Client: My target is a bacterial carboxymuconolactone decarboxylase-like domain-containing protein: MKQTDEEKLKRSRAFLQKLKEARGGKIMDSHRTMGNDPSLVKMFLEQYVNCNKKDVQIPRKYRELIVMAIGMATGTETTMKVHSRLALENGATLDEIFEVIRIIFFTCGVTKLLPILETLDMFEPIDEN

My starting binder is an antibody Fv: VH: QVQLLESGAVLARPGTSVKISCKASGFPYTALNIHWVKQRPGQGLEWIGGNKPKYGKTMYDPKFQGRVTITADTSTSTVFMELSSLRSEDTAVYYCARALMGDLNYWGQGTLVTVSS VL: DIQMTQSPSSLSASVGDRVTITCKASQDIKSDLSWYQQKPEKAPKSLIYYARNSEDGVPSRFSGSGSGTDYTLTISSLQPEDFATYYCLQSKGKVSTFGGGTKVEIK

Predicted complex (target, then binder):
Amino acid sequence: MKQTDEEKLKRSRAFLQKLKEARGGKIMDSHRTMGNDPSLVKMFLEQYVNCNKKDVQIPRKYRELIVMAIGMATGTETTMKVHSRLALENGATLDEIFEVIRIIFFTCGVTKLLPILETLDMFEPIDEN
Amino acid sequence: QVQLLESGAVLARPGTSVKISCKASGFPYTALNIHWVKQRPGQGLEWIGGNKPKYGKTMYDPKFQGRVTITADTSTSTVFMELSSLRSEDTAVYYCARALMGDLNYWGQGTLVTVSS
Amino acid sequence: DIQMTQSPSSLSASVGDRVTITCKASQDIKSDLSWYQQKPEKAPKSLIYYARNSEDGVPSRFSGSGSGTDYTLTISSLQPEDFATYYCLQSKGKVSTFGGGTKVEIK
């Protein structure tokens, strides 16, 4: 199914173009799907700008660790994997990533801990010997 | 700043062995997760092997039939690939690349190995 | 082993054209797929990781999409410098597998 109201489509295209500009010239298919509702894509654009462009105080490394932790708490594998990599690329250490994992264990329990360790496949196991 | 430096080109005879080095520098973390990739002249890329931390060991493509050994020296941040029982079809460029969760995001410039009698 | 089928093996297109390259895996690889560009006489360069995430410095005309077994690299407006061979790599399995490559020629 697809939006057919031409006035709504015109507004959505304008918002999608602004979103594309805000994202460095790229948008995803999920963003284009939002375009079926101009109100939704407008709200998404405004939230995107407010979160990622306005008054950004937290350095990139810590922003990535925060989003990684959100992925860990929600069990979202892609979010964990992408944002753990982005944290490393922006200077996060093994100790810092495991500090976040300890926070998730303490707040969310072992049920979240074990899937995190299975999902993040960059950690080498330590031999008991 | 981040770089992988491979050892120089090698001319080898069939039936001998070659050992290629890959020195990592400028990384903000200590994982030496280096994978090796073969490319024959005019051909595509072939994954040879590399450390996969999840399995706690180095994984190898069976196409190389146990002729490849990958080792690391953490004190020098250097990874080695040894290919034994060289054949003419082993003539190729051999790349090392740093893997981060399966993506090969930094590459060495390649080492040409020429196998000729 | 997980097999990767990359298509087409080659293509020719004009500057400004939209180009799509596909990789199909023999089983679900859960977006554990990356895209590489290789120019003649040069080492490959990573473009896209985890199916859709761009490496730093990659032009915005390059994008990745797909899930499950079917993945696509798109060049939205082909430029002369995009003459190269493109490869996908799956890393889901114990053994990683490259696609066969796609040579892009600009006409």

Where does it sit?

Consultant: Against the target's helix around Lys81 and Arg85, and its loops around Lys26 and Met122. Binder residues carry H: or L: for heavy or light chain, numbered sequentially along each; target residues have no prefix. All structures and mutation effects here are computed predictions, not measurements. Each step builds on the best design so far, the parent.

Client: H:Asp103, in CDR-H3, lies against Arg85 and forms a salt bridge with it. Is binding preserved with H:Asp103→Ser?

Consultant: Preserved and improved, in the prediction, so this becomes the parent. Serine hydrogen-bonds to Arg85, as the backbones of H:Leu100 and H:Met101 now do, and H:Leu100 reaches Glu89. The smaller side chain may let the loop settle around the arginine.

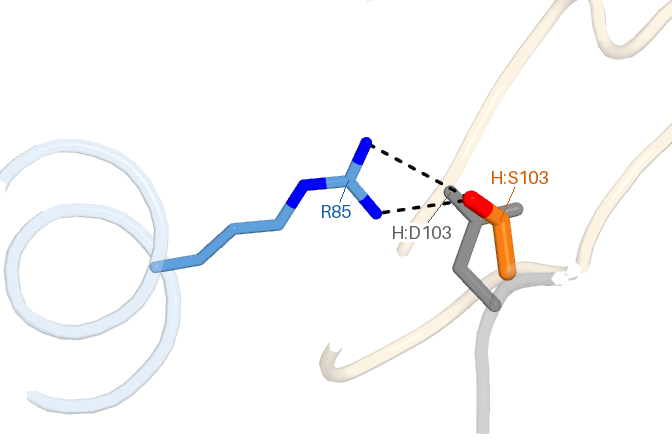
H:Asp103→Ser beside Arg85, with the old side chain gray, the new one orange and target residues blue. These views use one predicted model apiece and draw its polar contacts as dashes; a bond that most other predictions lack is treated as absent in the text.

Client: If H:Ser103→Gln replaces that hydrogen-bonding serine, is the complex more or less stable?

Consultant: Less stable, as modelled. Glutamine only grazes Arg85, H:Leu100 loses its backbone bond there, and H:Met101 leaves Lys81 and Ser84. The extra length probably unsettles the loop.

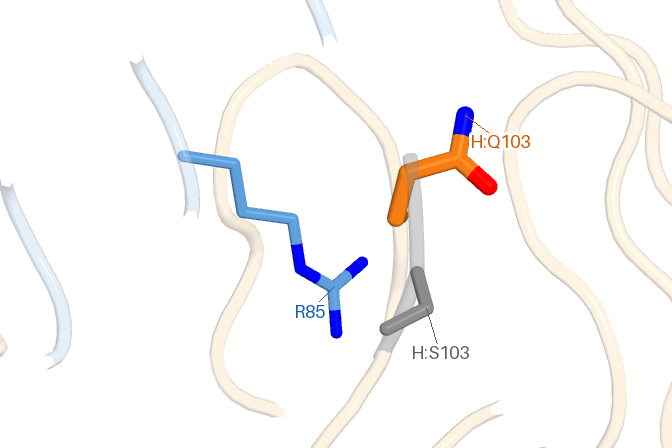
H:Ser103→Gln beside Arg85.

Client: H:Gly102 brushes Arg85, H:Ser103 bonds to it, and L:Ser31 in CDR-L1 has no lasting contact. How does predicted affinity change with H:Gly102→Leu, H:Ser103→Glu and L:Ser31→Asn?

Consultant: It falls sharply. Leucine meets Asp121, glutamate pairs with Arg85, and asparagine stays unengaged. Although L:Asp32 gains a salt bridge to Lys81, H:Met101 loses its backbone bond to Arg85. The loop may fit less well, but no single mutation can be blamed.

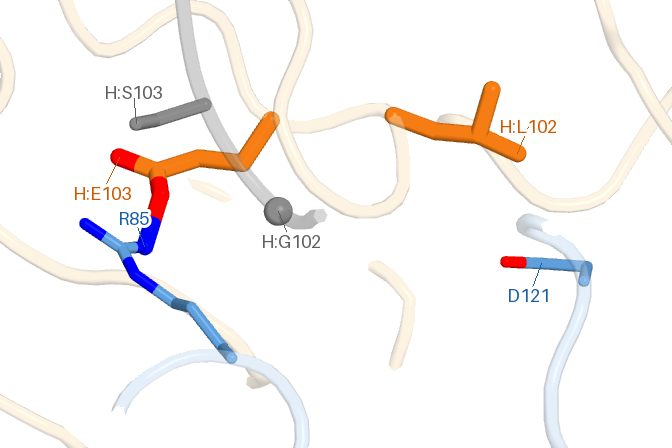
H:Ser103→Glu and H:Gly102→Leu with Arg85 and Asp121.

Client: Framework residue L:Tyr49 rests against Arg85. Is L:Tyr49→Asp an improvement or a regression over the parent?

Consultant: A large predicted regression, with no reliable placement on the target. A negative charge apparently cannot replace the broad ring against arginine.

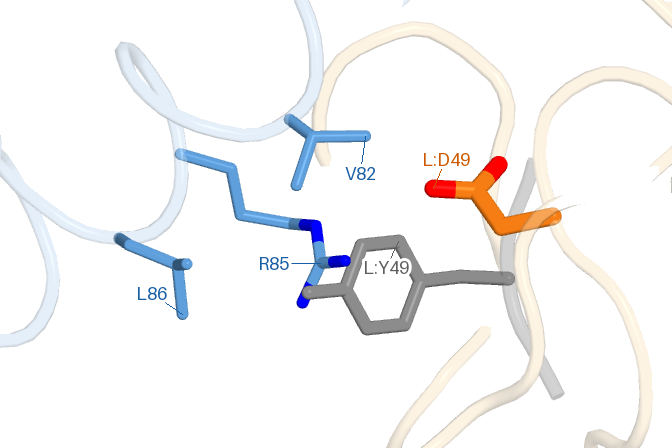
L:Tyr49→Asp with Val82, Arg85 and Leu86.

Client: H:Pro53 in CDR-H2 contacts Met122 and Glu124, while H:Asn105 in CDR-H3 skims Arg85 and Glu89. Would H:Pro53→Tyr and H:Asn105→Tyr, together with L:Tyr49→Asp, help or hurt?

Consultant: They are predicted to hurt badly, leaving no dependable binding mode. L:Tyr49→Asp does that alone, so we learn little about the other two.

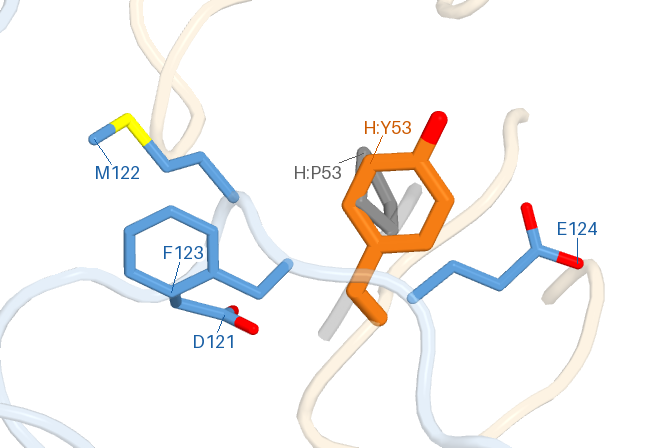
H:Pro53→Tyr with Asp121, Met122, Phe123 and Glu124.

Client: Is binding preserved when L:Tyr49→Val replaces the ring on Arg85?

Consultant: No, predicted binding is greatly reduced, and the docking is uncertain. Valine is hydrophobic, but probably too short to cover the arginine.

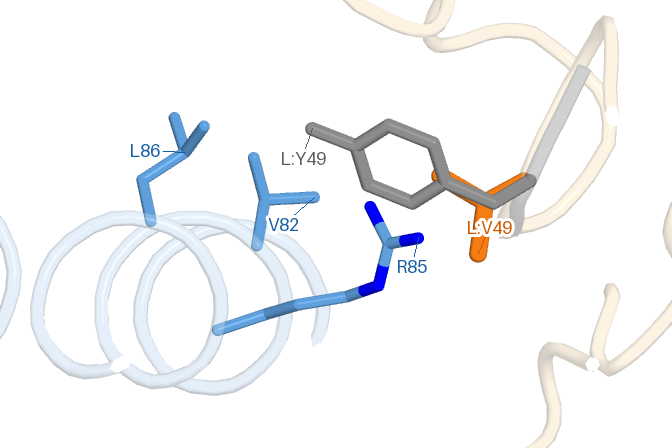
L:Tyr49→Val with Val82, Arg85 and Leu86.

Client: With L:Tyr49→Asn at that same Arg85 contact, is the complex more or less stable?

Consultant: Far less stable, by prediction, with no trustworthy arrangement. A small polar amide seems no substitute for the aromatic face either.

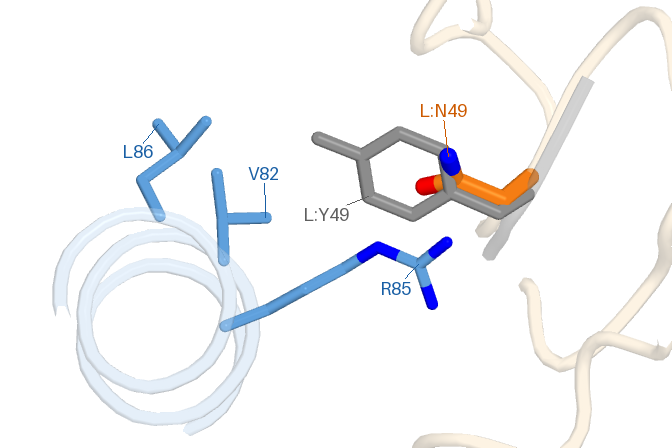
L:Tyr49→Asn with Val82, Arg85 and Leu86.

Client: H:Ala31 in CDR-H1 has no regular partner, H:Lys54 in CDR-H2 touches Asp121 and bonds to it backbone to backbone, and H:Ser103 bonds to Arg85. Describe predicted affinity after H:Ala31→Gly, H:Lys54→Arg and H:Ser103→Asp.

Consultant: It falls. Glycine stays free and arginine keeps lysine's contacts. Aspartate regains its salt bridge, but H:Leu100 loses Glu89 and its backbone bond to Arg85. Undoing the first step plausibly contributes.

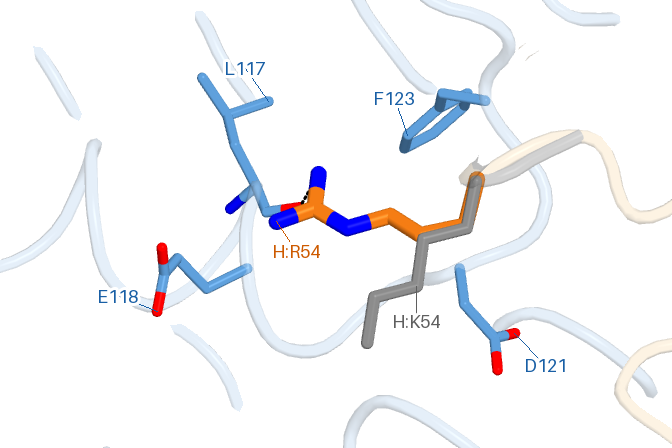
H:Lys54→Arg with Leu117, Glu118, Asp121 and Phe123.

Client: L:Tyr50, in CDR-L2, leans on Lys81. Is L:Tyr50→Gln an improvement or a regression?

Consultant: A predicted regression. Glutamine touches Lys81 and Val82, but the binder shifts, and H:Pro53 trades Met122 and Glu124 for Asp121. The ring may help set the binder's orientation.

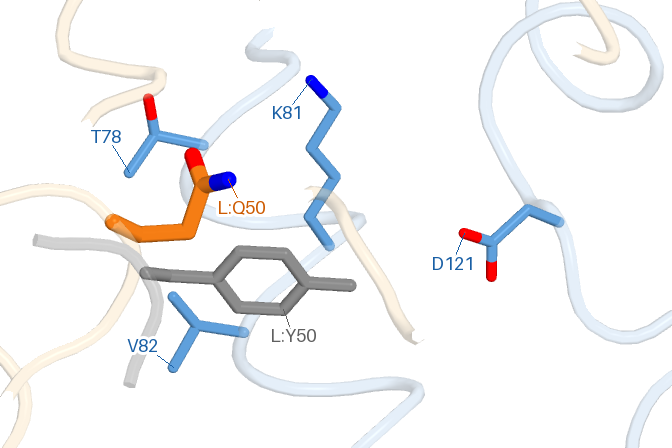
L:Tyr50→Gln with Thr78, Lys81, Val82 and Asp121.

Client: H:Met101 nestles among Lys81, Ser84, Arg85 and Met122. H:Gly56 in CDR-H2 grazes Glu124 and Pro125, and H:Gly102 grazes Arg85. Would H:Gly56→Ile, H:Met101→Phe and H:Gly102→Glu help or hurt?

Consultant: Hurt, severely, in the prediction, which yields no convincing complex. A rigid ring may not fit where flexible methionine does, though the three effects cannot be separated.

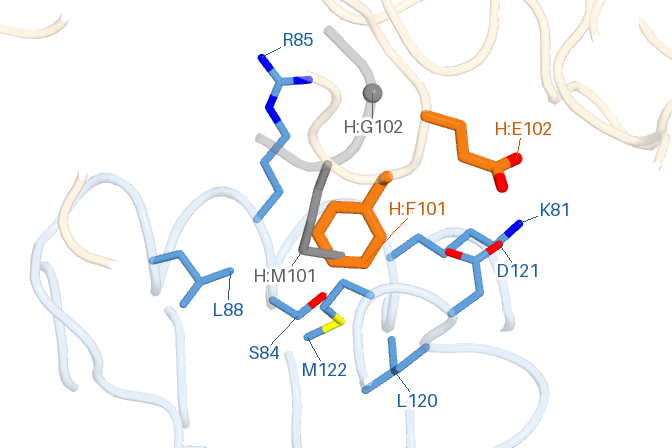
H:Met101→Phe and H:Gly102→Glu with target residues including Lys81, Ser84, Arg85 and Met122.

Client: L:Asn53 in CDR-L2 touches Val82, while H:Met101 and H:Ser103 both hold Arg85. Is binding preserved with H:Met101→Thr, H:Ser103→Arg and L:Asn53→Glu?

Consultant: No, it is expected to be much weaker, and the contacts are too uncertain to read. Lost methionine packing and a positive charge near Arg85 are both possible causes.

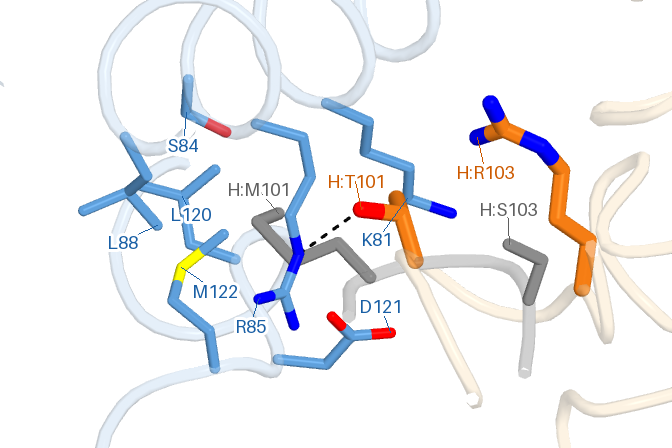
H:Met101→Thr and H:Ser103→Arg with target residues including Lys81, Ser84, Arg85 and Met122.

Client: If L:Tyr50→Glu replaces the ring against Lys81, is the complex more or less stable?

Consultant: Much less stable, as computed, with no settled position. Glutamate could in principle pair with lysine but, as with glutamine, losing the ring seems to matter more.

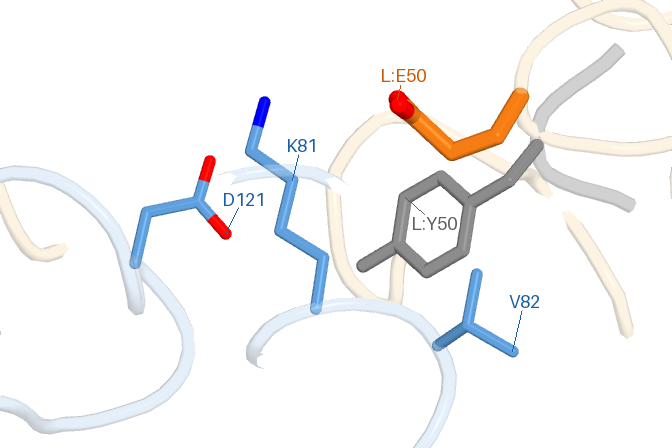
L:Tyr50→Glu with Lys81, Val82 and Asp121.

Client: H:Pro53 sits on Met122 and Glu124, H:Leu100 on Arg85 and Glu89, and L:Tyr49 on Arg85. What happens to predicted affinity with H:Pro53→Asp, H:Leu100→Phe and L:Tyr49→Gly?

Consultant: It drops steeply, and no credible docking remains. Removing L:Tyr49 could be enough, judging by its other replacements.

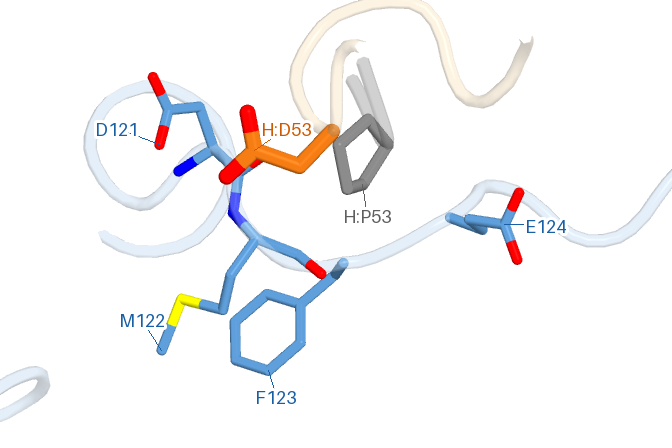
H:Pro53→Asp laid onto the parent's pose, with Asp121, Met122, Phe123 and Glu124.

Client: Is H:Ser103→Arg alone, replacing the serine bonded to Arg85, an improvement or a regression?

Consultant: A major predicted regression, without a clear binding mode. A long, positive side chain would probably crowd and repel Arg85.

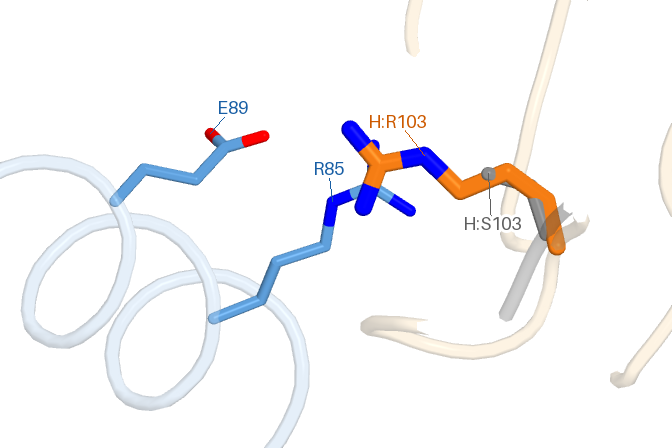
H:Ser103→Arg laid onto the parent's pose, with Arg85 and Glu89.

Client: H:Gly102 brushes Arg85, L:Lys30 in CDR-L1 brushes Lys81, and L:Ser54 in CDR-L2 hydrogen-bonds to Lys26. Would H:Gly102→Leu, L:Lys30→Gln and L:Ser54→Trp help or hurt?

Consultant: They are predicted to help, and all three enter the parent. Leucine lies against Lys81, tryptophan covers Lys26 and Met28, and glutamine has no lasting contact. H:Leu100 gains Leu88, L:Tyr50 gains Thr78, and a backbone bond to Lys26 passes from L:Phe62 to L:Val58. Added nonpolar packing may explain the gain, though no mutation is isolated.

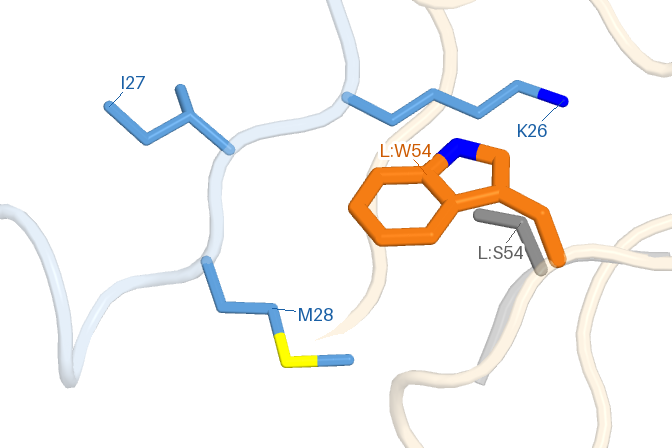
L:Ser54→Trp with Lys26, Ile27 and Met28.

Client: H:Thr58 in CDR-H2 has no regular partner, L:Arg52 in CDR-L2 touches Met28, and L:Trp54 spans Lys26 and Met28. Is binding preserved with H:Thr58→Ile, L:Arg52→Asp and L:Trp54→Leu?

Consultant: No, predicted binding is far weaker. Isoleucine stays unengaged, aspartate scarcely reaches Met28, and leucine keeps only Lys26. The backbone bonds from H:Met101 to Arg85 and L:Val58 to Lys26 also go. Uncovering Met28 may be part of the cost.

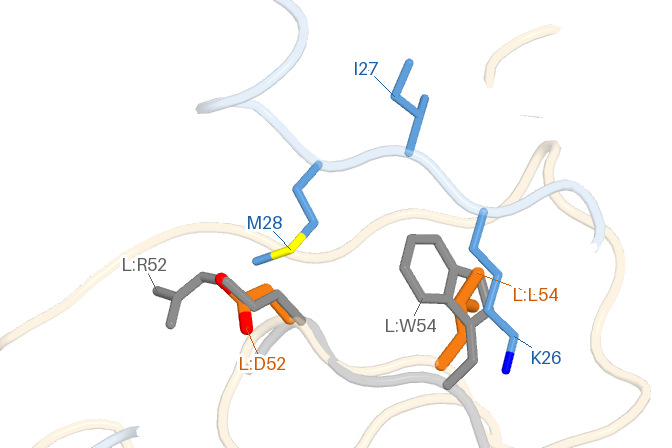
L:Trp54→Leu and L:Arg52→Asp with Lys26, Ile27 and Met28.

Client: H:Leu100 contacts Arg85, Leu88 and Glu89; H:Gly56 skims Pro125, and H:Asn105 skims Arg85 and Glu89. With H:Gly56→Asp, H:Leu100→Glu and H:Asn105→Gln, is the complex more or less stable?

Consultant: Far less stable, as modelled, and the binder cannot be placed reliably. One possible cause is exchanging leucine's packing for a negative charge beside Glu89.

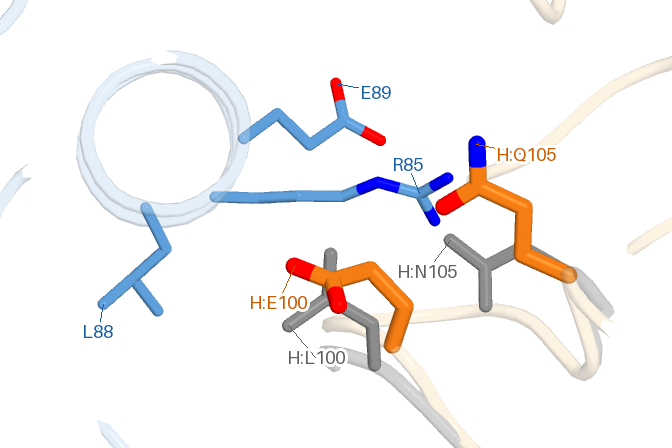
H:Leu100→Glu and H:Asn105→Gln laid onto the parent's pose, with Arg85, Leu88 and Glu89.

Client: Which design comes out best?

Consultant: The one carrying H:Asp103→Ser, H:Gly102→Leu, L:Lys30→Gln and L:Ser54→Trp. Its predicted binding is far better than the starting binder's, with moderate confidence in the interface. Its sequence is: VH: QVQLLESGAVLARPGTSVKISCKASGFPYTALNIHWVKQRPGQGLEWIGGNKPKYGKTMYDPKFQGRVTITADTSTSTVFMELSSLRSEDTAVYYCARALMLSLNYWGQGTLVTVSS VL: DIQMTQSPSSLSASVGDRVTITCKASQDIQSDLSWYQQKPEKAPKSLIYYARNWEDGVPSRFSGSGSGTDYTLTISSLQPEDFATYYCLQSKGKVSTFGGGTKVEIK

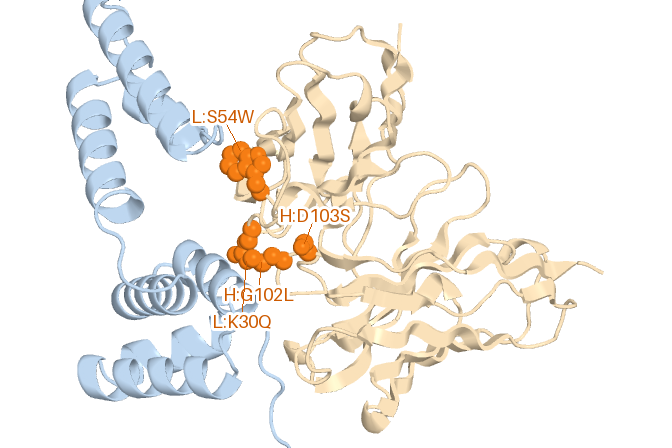
The final complex, with the target pale blue, the binder pale orange and side chains that differ from the start as orange spheres.

Client: So what does this target want from a binder?

Consultant: The predictions favor a close fit around Arg85: tyrosine at L:49, a small hydrogen-bonding serine at H:103, and H:Leu100 and H:Met101 supplying packing and backbone bonds, with L:Glu55 providing a salt bridge. They also favor tyrosine at L:50 against Lys81. Leucine at H:102, tryptophan at L:54 over Lys26 and Met28, and proline at H:53 against the Met122 loop look useful too, though their evidence, like that for H:Leu100 and H:Met101, comes from combined mutations.

They disfavor replacing either tyrosine with a smaller, nonaromatic residue, and putting anything long or charged at H:103. Nor do they reward adding an acid just because Lys81 or Arg85 is nearby: at the positions tried, shape appears to count for more than opposite charge.